# Reading the interface between a minibinder and mycothiol acetyltransferase

The starting design is a 78-residue minibinder with four helices and a short strand, which lies alongside a strand of its target, mycothiol acetyltransferase from Planctomycetia. All structures and binding outcomes here are computed predictions, untested by experiment.

Target sequence: MAITYYKRLRMEIDLNGSALPRSLPEPLYWAPWDEPLLADHAEVKYLSFRSEIDAAVFPCLGDRYGCQRLMREIRRKPGFLPEATWLIAGPEGYVGTIQGVVDYGPIGAIQNVGVIPSYRGLGLGRALVDRALAGFIQAGLERAYLEVTAENRAAVQLYRSLGFRRAKTLYKAVDG

Starting design: VEEQFKAKADELYDLIEKYARQNPEDNVEYDQGFNVMFDEDSVKEFKALFDRIVAFQKEHGISDARARELLREVRDAR

A model of the two together, with the target as the first chain:
């Protein structure tokens, strides 16, 4: 029997009440939360993560039905925050997703940030995070956090560039 | 021998419950046994206990398939 251990970082940011979300590149636009969009969030999550390291860290992200169940669990959280939960829409469908919830403290918690592979390199991951942080500010929150796999160096660098700081090291044990 | 294996497995699940950080990704059902988050100190404790379980398995000739089955039995009984 074997176990794989994944190093994860909790990263935190102070919300000083100042940022406006950036404009999206044409023809992309924001889709605010609406209940019929739950399945679209789940599908974009699946398409964004199925080929990424986080599908090994969280096997549900590698499974379409697992992503649907995960999105339902996020929606059921008492702190689910529509103002921090967004899709990016394009001409052929949805291309990016983010979900935010309010956690103890209170503190904003970003759940997953996903961009489908063909739309990467356009700054959409940054735009999604900025939009969710604006939602947390609108909700009166002073802090937010996320968790990221340490091996996802591009994501760690993105979050640092946005002002997130490492607060805690965590480990995920996954049965191999 | 299998009851001794199960006793070690039960100790492992006690540790999981004590230290596991719960989030939506950890609550989604899987065929696989472990879907848990630890801090740095508790992951060392978990690894040490798991390595002893593997050592016991190998010492007594318990197959990987049987060991996984015994782990599932302990989990499902909790």
């Amino acid at each position: 029997m074997a176990i794989t251990y994944y190093k994860r970082l909790r990263m935190e940011i102070d919300l000083n009440g100042s940022a406006l979300p950036r404009s999206l590149p044409e023809p992309l636009y924001w889709a605010p939360w609406d209940e019929p969009l739950l399945a679209d969030h789940a599908e974009v999550k699946y398409l964004s993560f199925r080929s990424e390291i986080d599908a090994a860290v969280f096997p549900c992200l590698g499974d379409r039905y697992g992503c649907q169940r995960l999105m339902r669990e996020i929606r059921r959280k008492p702190g689910f925050l529509p103002e921090a939960t967004w899709l990016i829409a394009g001409p052929e469908g949805y291309v990016g997703t983010i979900q935010g919830v309010v956690d103890y403290g209170p503190i904003g918690a970003i759940q997953n940030v996903g961009v489908i592979p063909s739309y990467r390199g356009l700054g959409l991951g940054r735009a999604l995070v900025d939009r969710a942080l604006a939602g947390f500010i609108q909700a009166g929150l002073e802090r937010a956090y996320l968790e990221v796999t340490a091996e996802n160096r591009a994501a760690v660098q993105l979050y640092r560039s946005l002002g997130f700081r490492r607060a805690k090291t965590l480990y995920k044990a996954v049965d191999g | 021998v299998e009851e001794q294996f199960k006793a070690k497995a039960d100790e492992l699940y006690d540790l999981i419950e004590k230290y596991a950080r719960q989030n939506p990704e950890d609550n989604v059902e899987y065929d696989q046994g472990f879907n848990v988050m630890f801090d740095e100190d508790s992951v060392k404790e978990f690894k040490a206990l798991f390595d002893r379980i593997v050592a016991f398995q190998k010492e007594h000739g318990i197959s990987d398939a049987r060991a996984r089955e015994l782990l599932r039995e302990v989990r499902d009984a909790r």

The binder's Val36 and Phe38 form backbone hydrogen bonds with the target's Ala173 and Tyr171. Its first, third and fourth helices gather around target Met1, and the third also covers Ile3 and Tyr5. Its second helix rests on a largely hydrophobic target patch around Phe58, Cys60 and Leu70. Each mutant is built on the running best, initially this design, and compared with it.

## The paired strand and a charged loop

Would you expect F38M to improve, impair or maintain binding? It likely maintains it, and the running best stays unchanged. Methionine gives up the ring's contact with target Ala173 but keeps the strand's hydrogen bond to Tyr171. That bond belongs to the backbone, which may explain the tolerance.

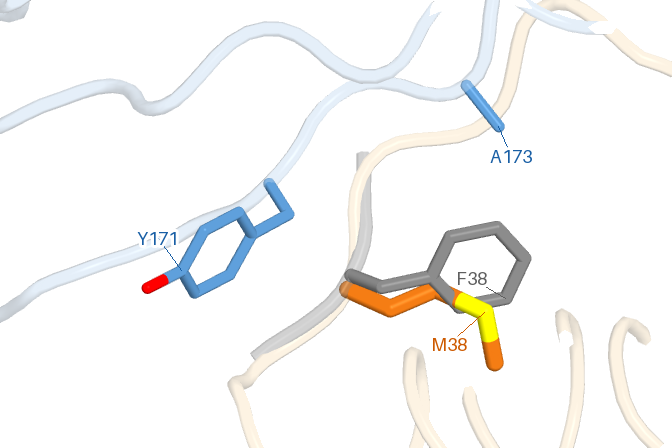
F38M beside target Tyr171 and Ala173, with the old side chain in gray, the new one in orange and target residues in blue. Throughout, dashed lines are the polar contacts of just the one model drawn; a bond that most other predictions lack is treated as absent in the text.

Does R21S reduce the binder's affinity? No, predicted affinity holds steady, and Arg21 stays. Serine in this loop loses the salt bridge to target Glu147 and finds no lasting partner, suggesting that the bridge contributes little overall.

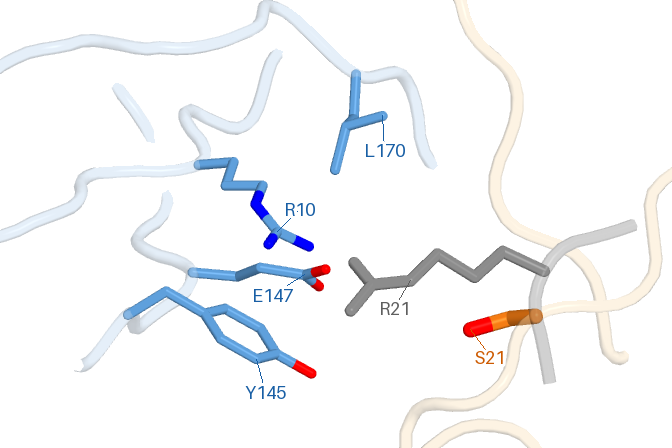
R21S with target Arg10, Tyr145, Glu147 and Leu170.

## Around the target's N-terminus

Suppose F5W were present: would binding be poorer? No, it is predicted to be about as good, and the change is set aside. Either ring reaches target Met1 from the first helix, but with the bulkier tryptophan, binder Val54 and Gln57 lose touch with that methionine.

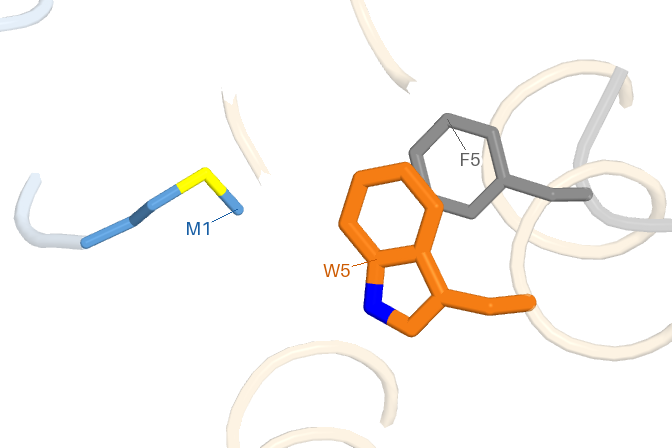
F5W next to target Met1.

Does K47I make this a better binder? No, it is computed to be no different, so Lys47 remains. Both side chains lie against target Tyr5 from the third helix, a reminder that lysine offers a hydrocarbon stem as well as a charge.

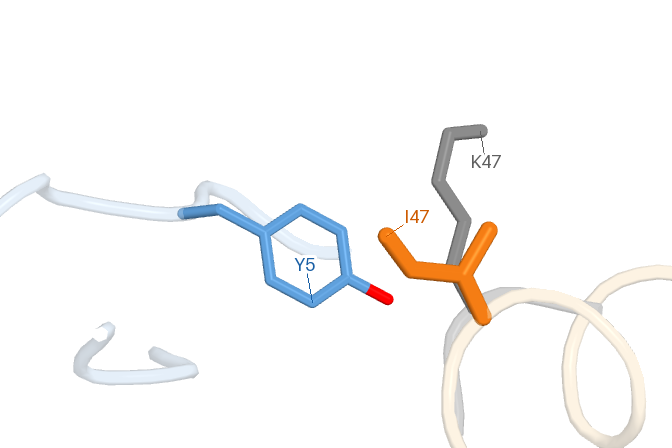
K47I next to target Tyr5.

Should K47L go into an affinity-maturation round? No, it is predicted to undermine binding. Leucine also meets target Tyr5, but binder Val43 loses its contact with that ring, and new contacts elsewhere do not appear to compensate. Since isoleucine is tolerated, leucine's shape is a likelier cause than the missing charge.

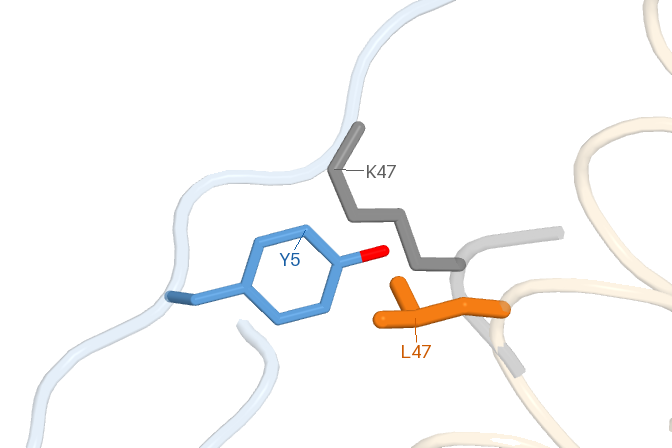
K47L next to target Tyr5.

Will F34Y+K47I improve, impair or maintain binding? The prediction is that it impairs it, so the pair is dropped. In the loop before the binder's strand, Tyr34 keeps target Ile3 but trades Asp175 for Ala173, while Ile47 still meets Tyr5. K47I alone is neutral, which points to the added hydroxyl at position 34, though the changes could interact.

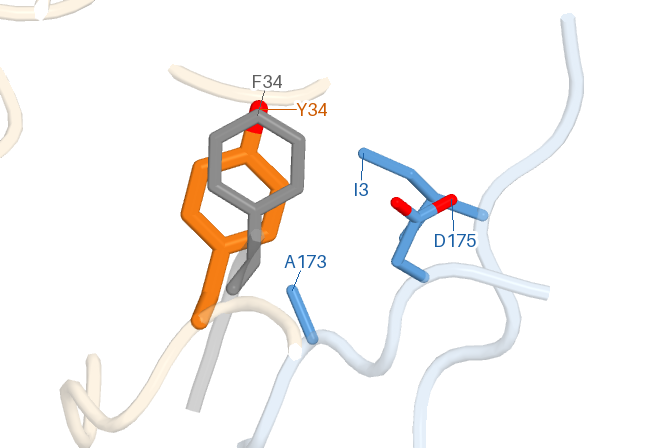
F34Y with target Ile3, Ala173 and Asp175.

Does A67Q cost any affinity? No, the modelled affinity is much the same, and Ala67 stays. This fourth-helix position touches target Met1 either way. As with F5W, binder Val54 and Gln57 lose their hold on Met1, so extra bulk here seems only to displace other contacts.

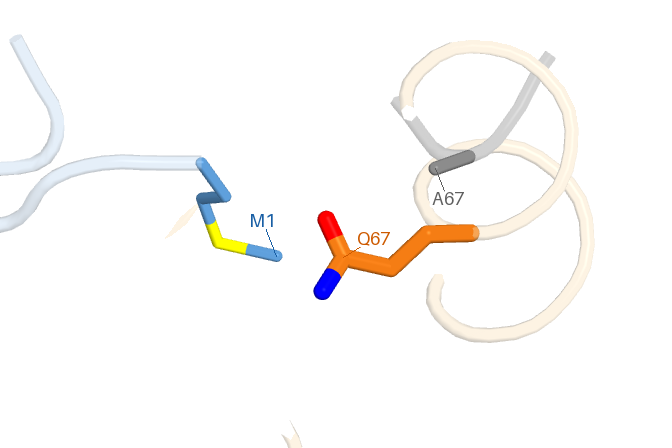
A67Q beside target Met1.

## The second helix and its flanking loops

Suppose we add N27R: does the binder become poorer? No, it is predicted to become better, and this mutant is now the running best. Asn27 has no stable partner, and arginine only grazes target Glu73, although their opposite charges may help. The gain could also be indirect, since binder Glu29 now meets target Phe58 and Pro59, and binder Arg21 reaches Leu170.

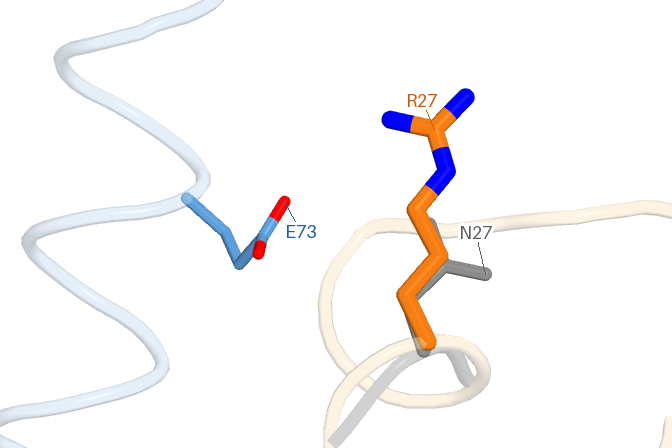
N27R near target Glu73.

Does Y30R make a better binder of it? No, the prediction is no different, and Tyr30 is retained. Although it touches target Pro59 and Cys60 in the starting design, it has no persistent contact in the running best, and arginine makes none either.

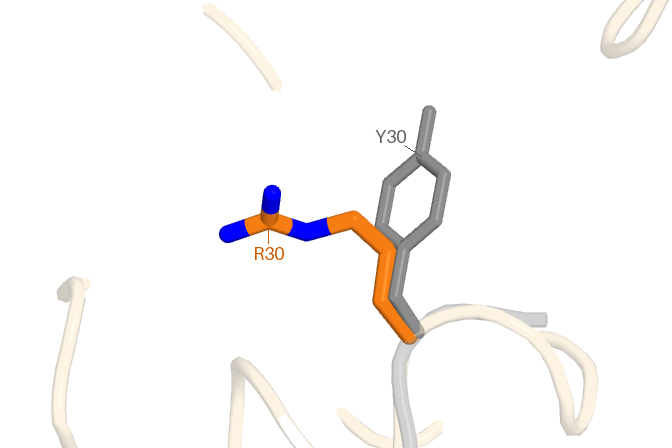
Y30R, with no target residue near enough to be drawn.

Does N23T+F34L belong in a maturation round? Yes, it is predicted to boost binding, and both changes join N27R in the running best. Loop position 23 only brushes target Glu147, before and after. Leu34 keeps the contact with target Ile3, and its backbone now hydrogen-bonds with Asp175, plausibly extending the strand pairing. Neither change is tested alone, however, so the credit belongs to the pair.

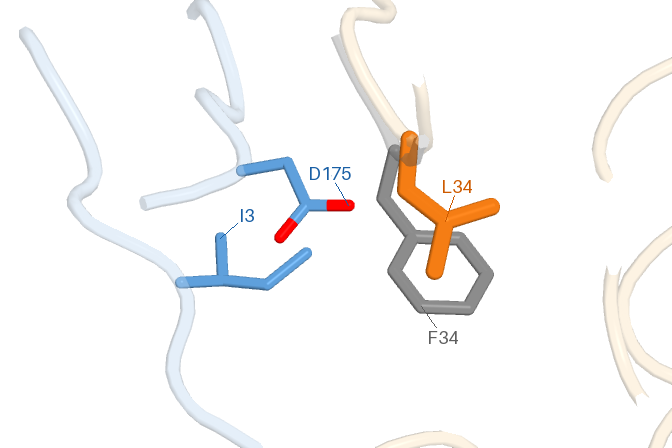
F34L with target Ile3 and Asp175.

What is your estimate for E29L: stronger, weaker or unchanged binding? Weaker, by prediction, so Glu29 stays. In the running best, this glutamate lies against target Phe58 and Cys60, hydrogen-bonds to the Cys60 backbone and forms a salt bridge with Lys172. Leucine touches Pro59 and Cys60 but can make neither polar interaction, which probably explains the loss.

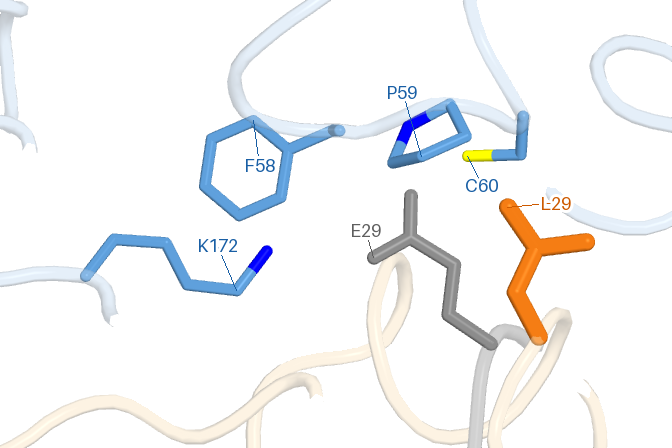
E29L among target Phe58, Pro59, Cys60 and Lys172.

Does V28I lower affinity? No, it leaves the computed affinity as it is and is not carried forward. Both residues nestle against target Cys60, Arg69, Leu70 and Glu73, so the extra carbon seems to fit without adding much.

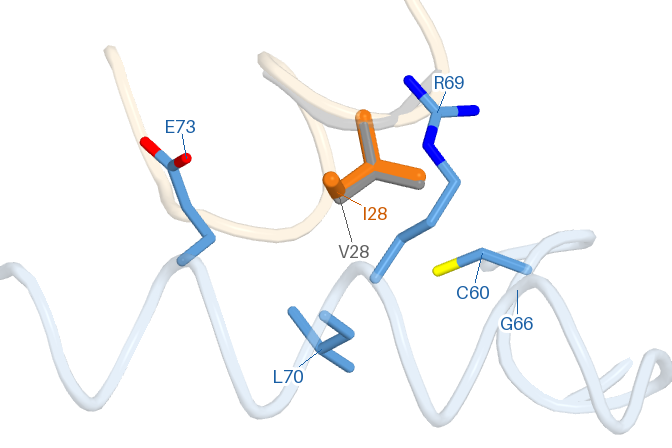
V28I among target Cys60, Gly66, Arg69, Leu70 and Glu73.

## Around the target's two ends

Suppose D39E were present: would binding suffer? No, it is expected to be about as good, and Asp39 remains. From the binder's strand, aspartate only skims target Lys168, Thr169 and Leu170. The longer glutamate settles against Leu170 and forms a salt bridge with Lys168, yet these closer contacts bring no clear benefit.

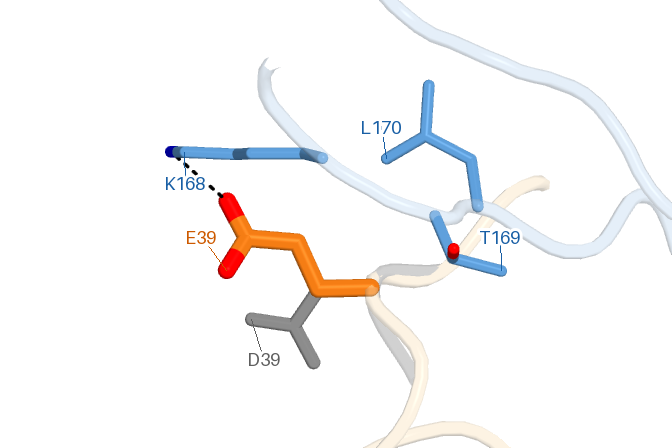
D39E alongside target Lys168, Thr169 and Leu170.

Does N35L+L71V make a better binder? No, it is predicted to make a far worse one and is discarded. Leu35 touches target Pro59 and Val174 but loses asparagine's hydrogen bond to the Asp175 backbone, and binder Leu34 also loses a bond to Asp175. The smaller Val71 still reaches target Met1, while binder Gln57 and Asp64 no longer lie against it. Either disturbance, or both, could be responsible.

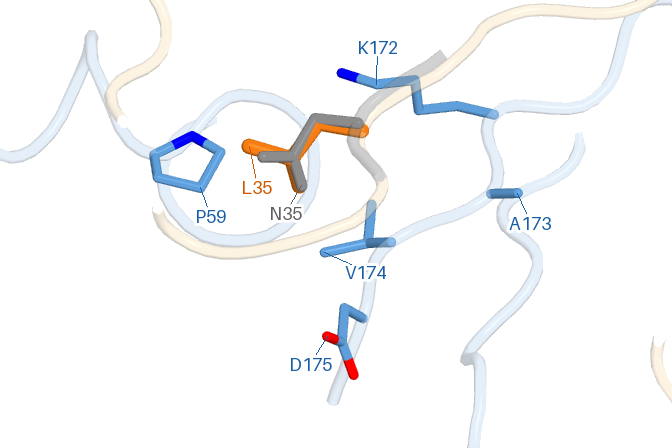
N35L with target Pro59, Lys172, Ala173, Val174 and Asp175.

Should P24Y+R68F go forward to maturation? No, it is modelled as severely undermining binding. Pro24, at the start of the second helix, rests on target Ile74, whereas tyrosine finds no stable contact. Phe68, in the fourth helix, touches target Met1 and Asp175 but cannot keep arginine's salt bridge to the aspartate. Both losses are plausible causes, and this mutant cannot separate them.

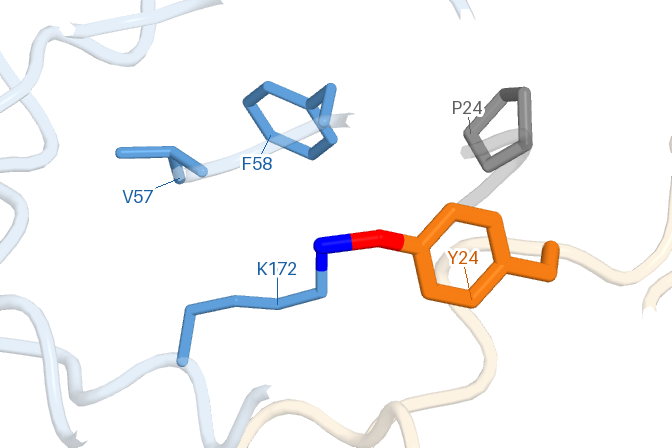
P24Y with target Val57, Phe58 and Lys172, the old binder superimposed on the new pose.

Would D64T improve, impair or maintain binding? It is predicted to maintain it, leaving the running best in place. Threonine in the fourth helix stays against target Met1 without aspartate's hydrogen bond to its backbone, so that bond appears dispensable.

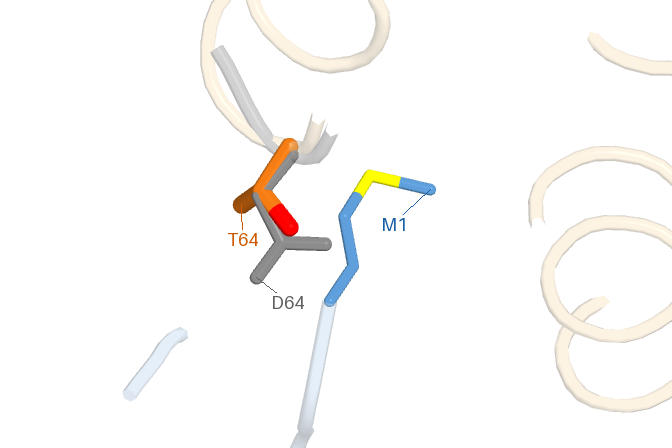
D64T beside target Met1.

## The second helix near target Phe58

Does E25A reduce affinity? No, predicted affinity is about the same, and Glu25 is kept. Alanine still touches target Phe58 but gives up Cys60, Leu70 and a hydrogen bond to Asn112. Perhaps the cost of partly burying a charge offsets what glutamate gains from those contacts.

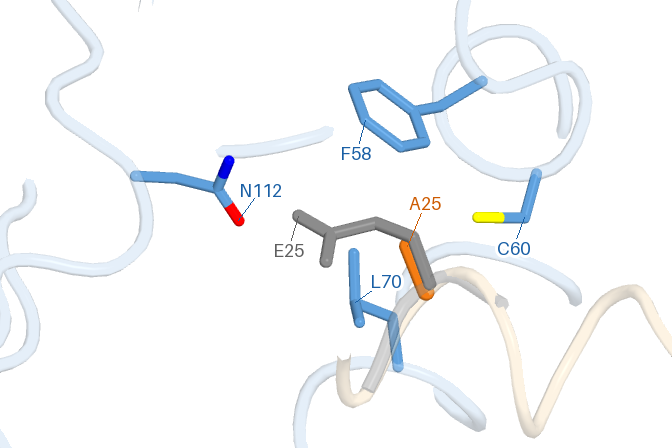
E25A with target Phe58, Cys60, Leu70 and Asn112.

Suppose we introduce D26T: is the binder poorer for it? No, it is predicted to be better, and it becomes the running best. The starting design's salt bridge from Asp26 to target Lys172 has already faded to a glancing contact, and threonine touches that lysine just as lightly. The contacts do not explain this gain.

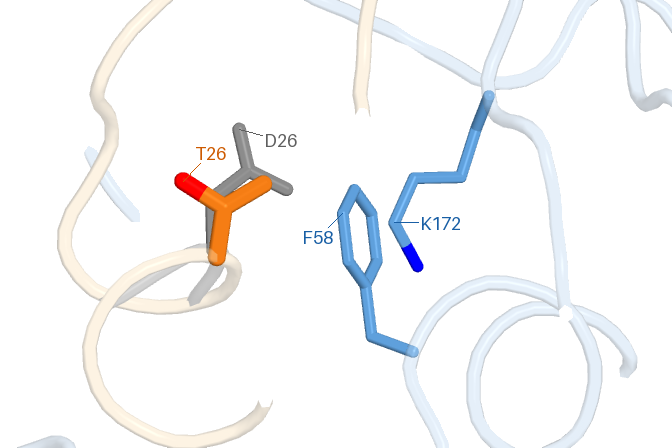
D26T near target Phe58 and Lys172.

## The whole interface

The best design overall carries N23T+D26T+N27R+F34L. It has a confidently modelled interface and is predicted to bind far better than the start.

Its sequence: VEEQFKAKADELYDLIEKYARQTPETRVEYDQGLNVMFDEDSVKEFKALFDRIVAFQKEHGISDARARELLREVRDAR

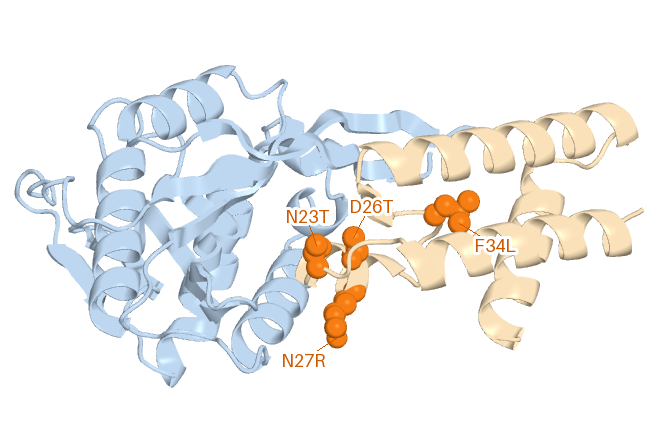
The final complex, with the target in pale blue, the binder in pale orange and the side chains that differ from the start as orange spheres.

What, then, does this target want? The predictions favor a binder that pairs its backbone with the target's C-terminal strand through positions 34, 36 and 38, and covers target Met1, Ile3 and Tyr5 with hydrophobic residues such as Val43, Phe46, Phe50 and Leu71. In the second helix, they favor valine or isoleucine at 28 and a glutamate at 29 that reaches target Cys60 and Lys172. At the margins, they prefer threonine at 26 and arginine at 27, along with Thr23 and Leu34 taken together.

They argue against leucine at 29 or 47 and probably tyrosine at 34. They also favor keeping Pro24, Asn35, Arg68 and Leu71, though that evidence comes from paired changes. Extra bulk around target Met1 brings no predicted gain, and several polar contacts appear expendable. But every mutant that puts a hydrophobic side chain in place of a polar link to target Lys172 or Asp175 is predicted to bind worse.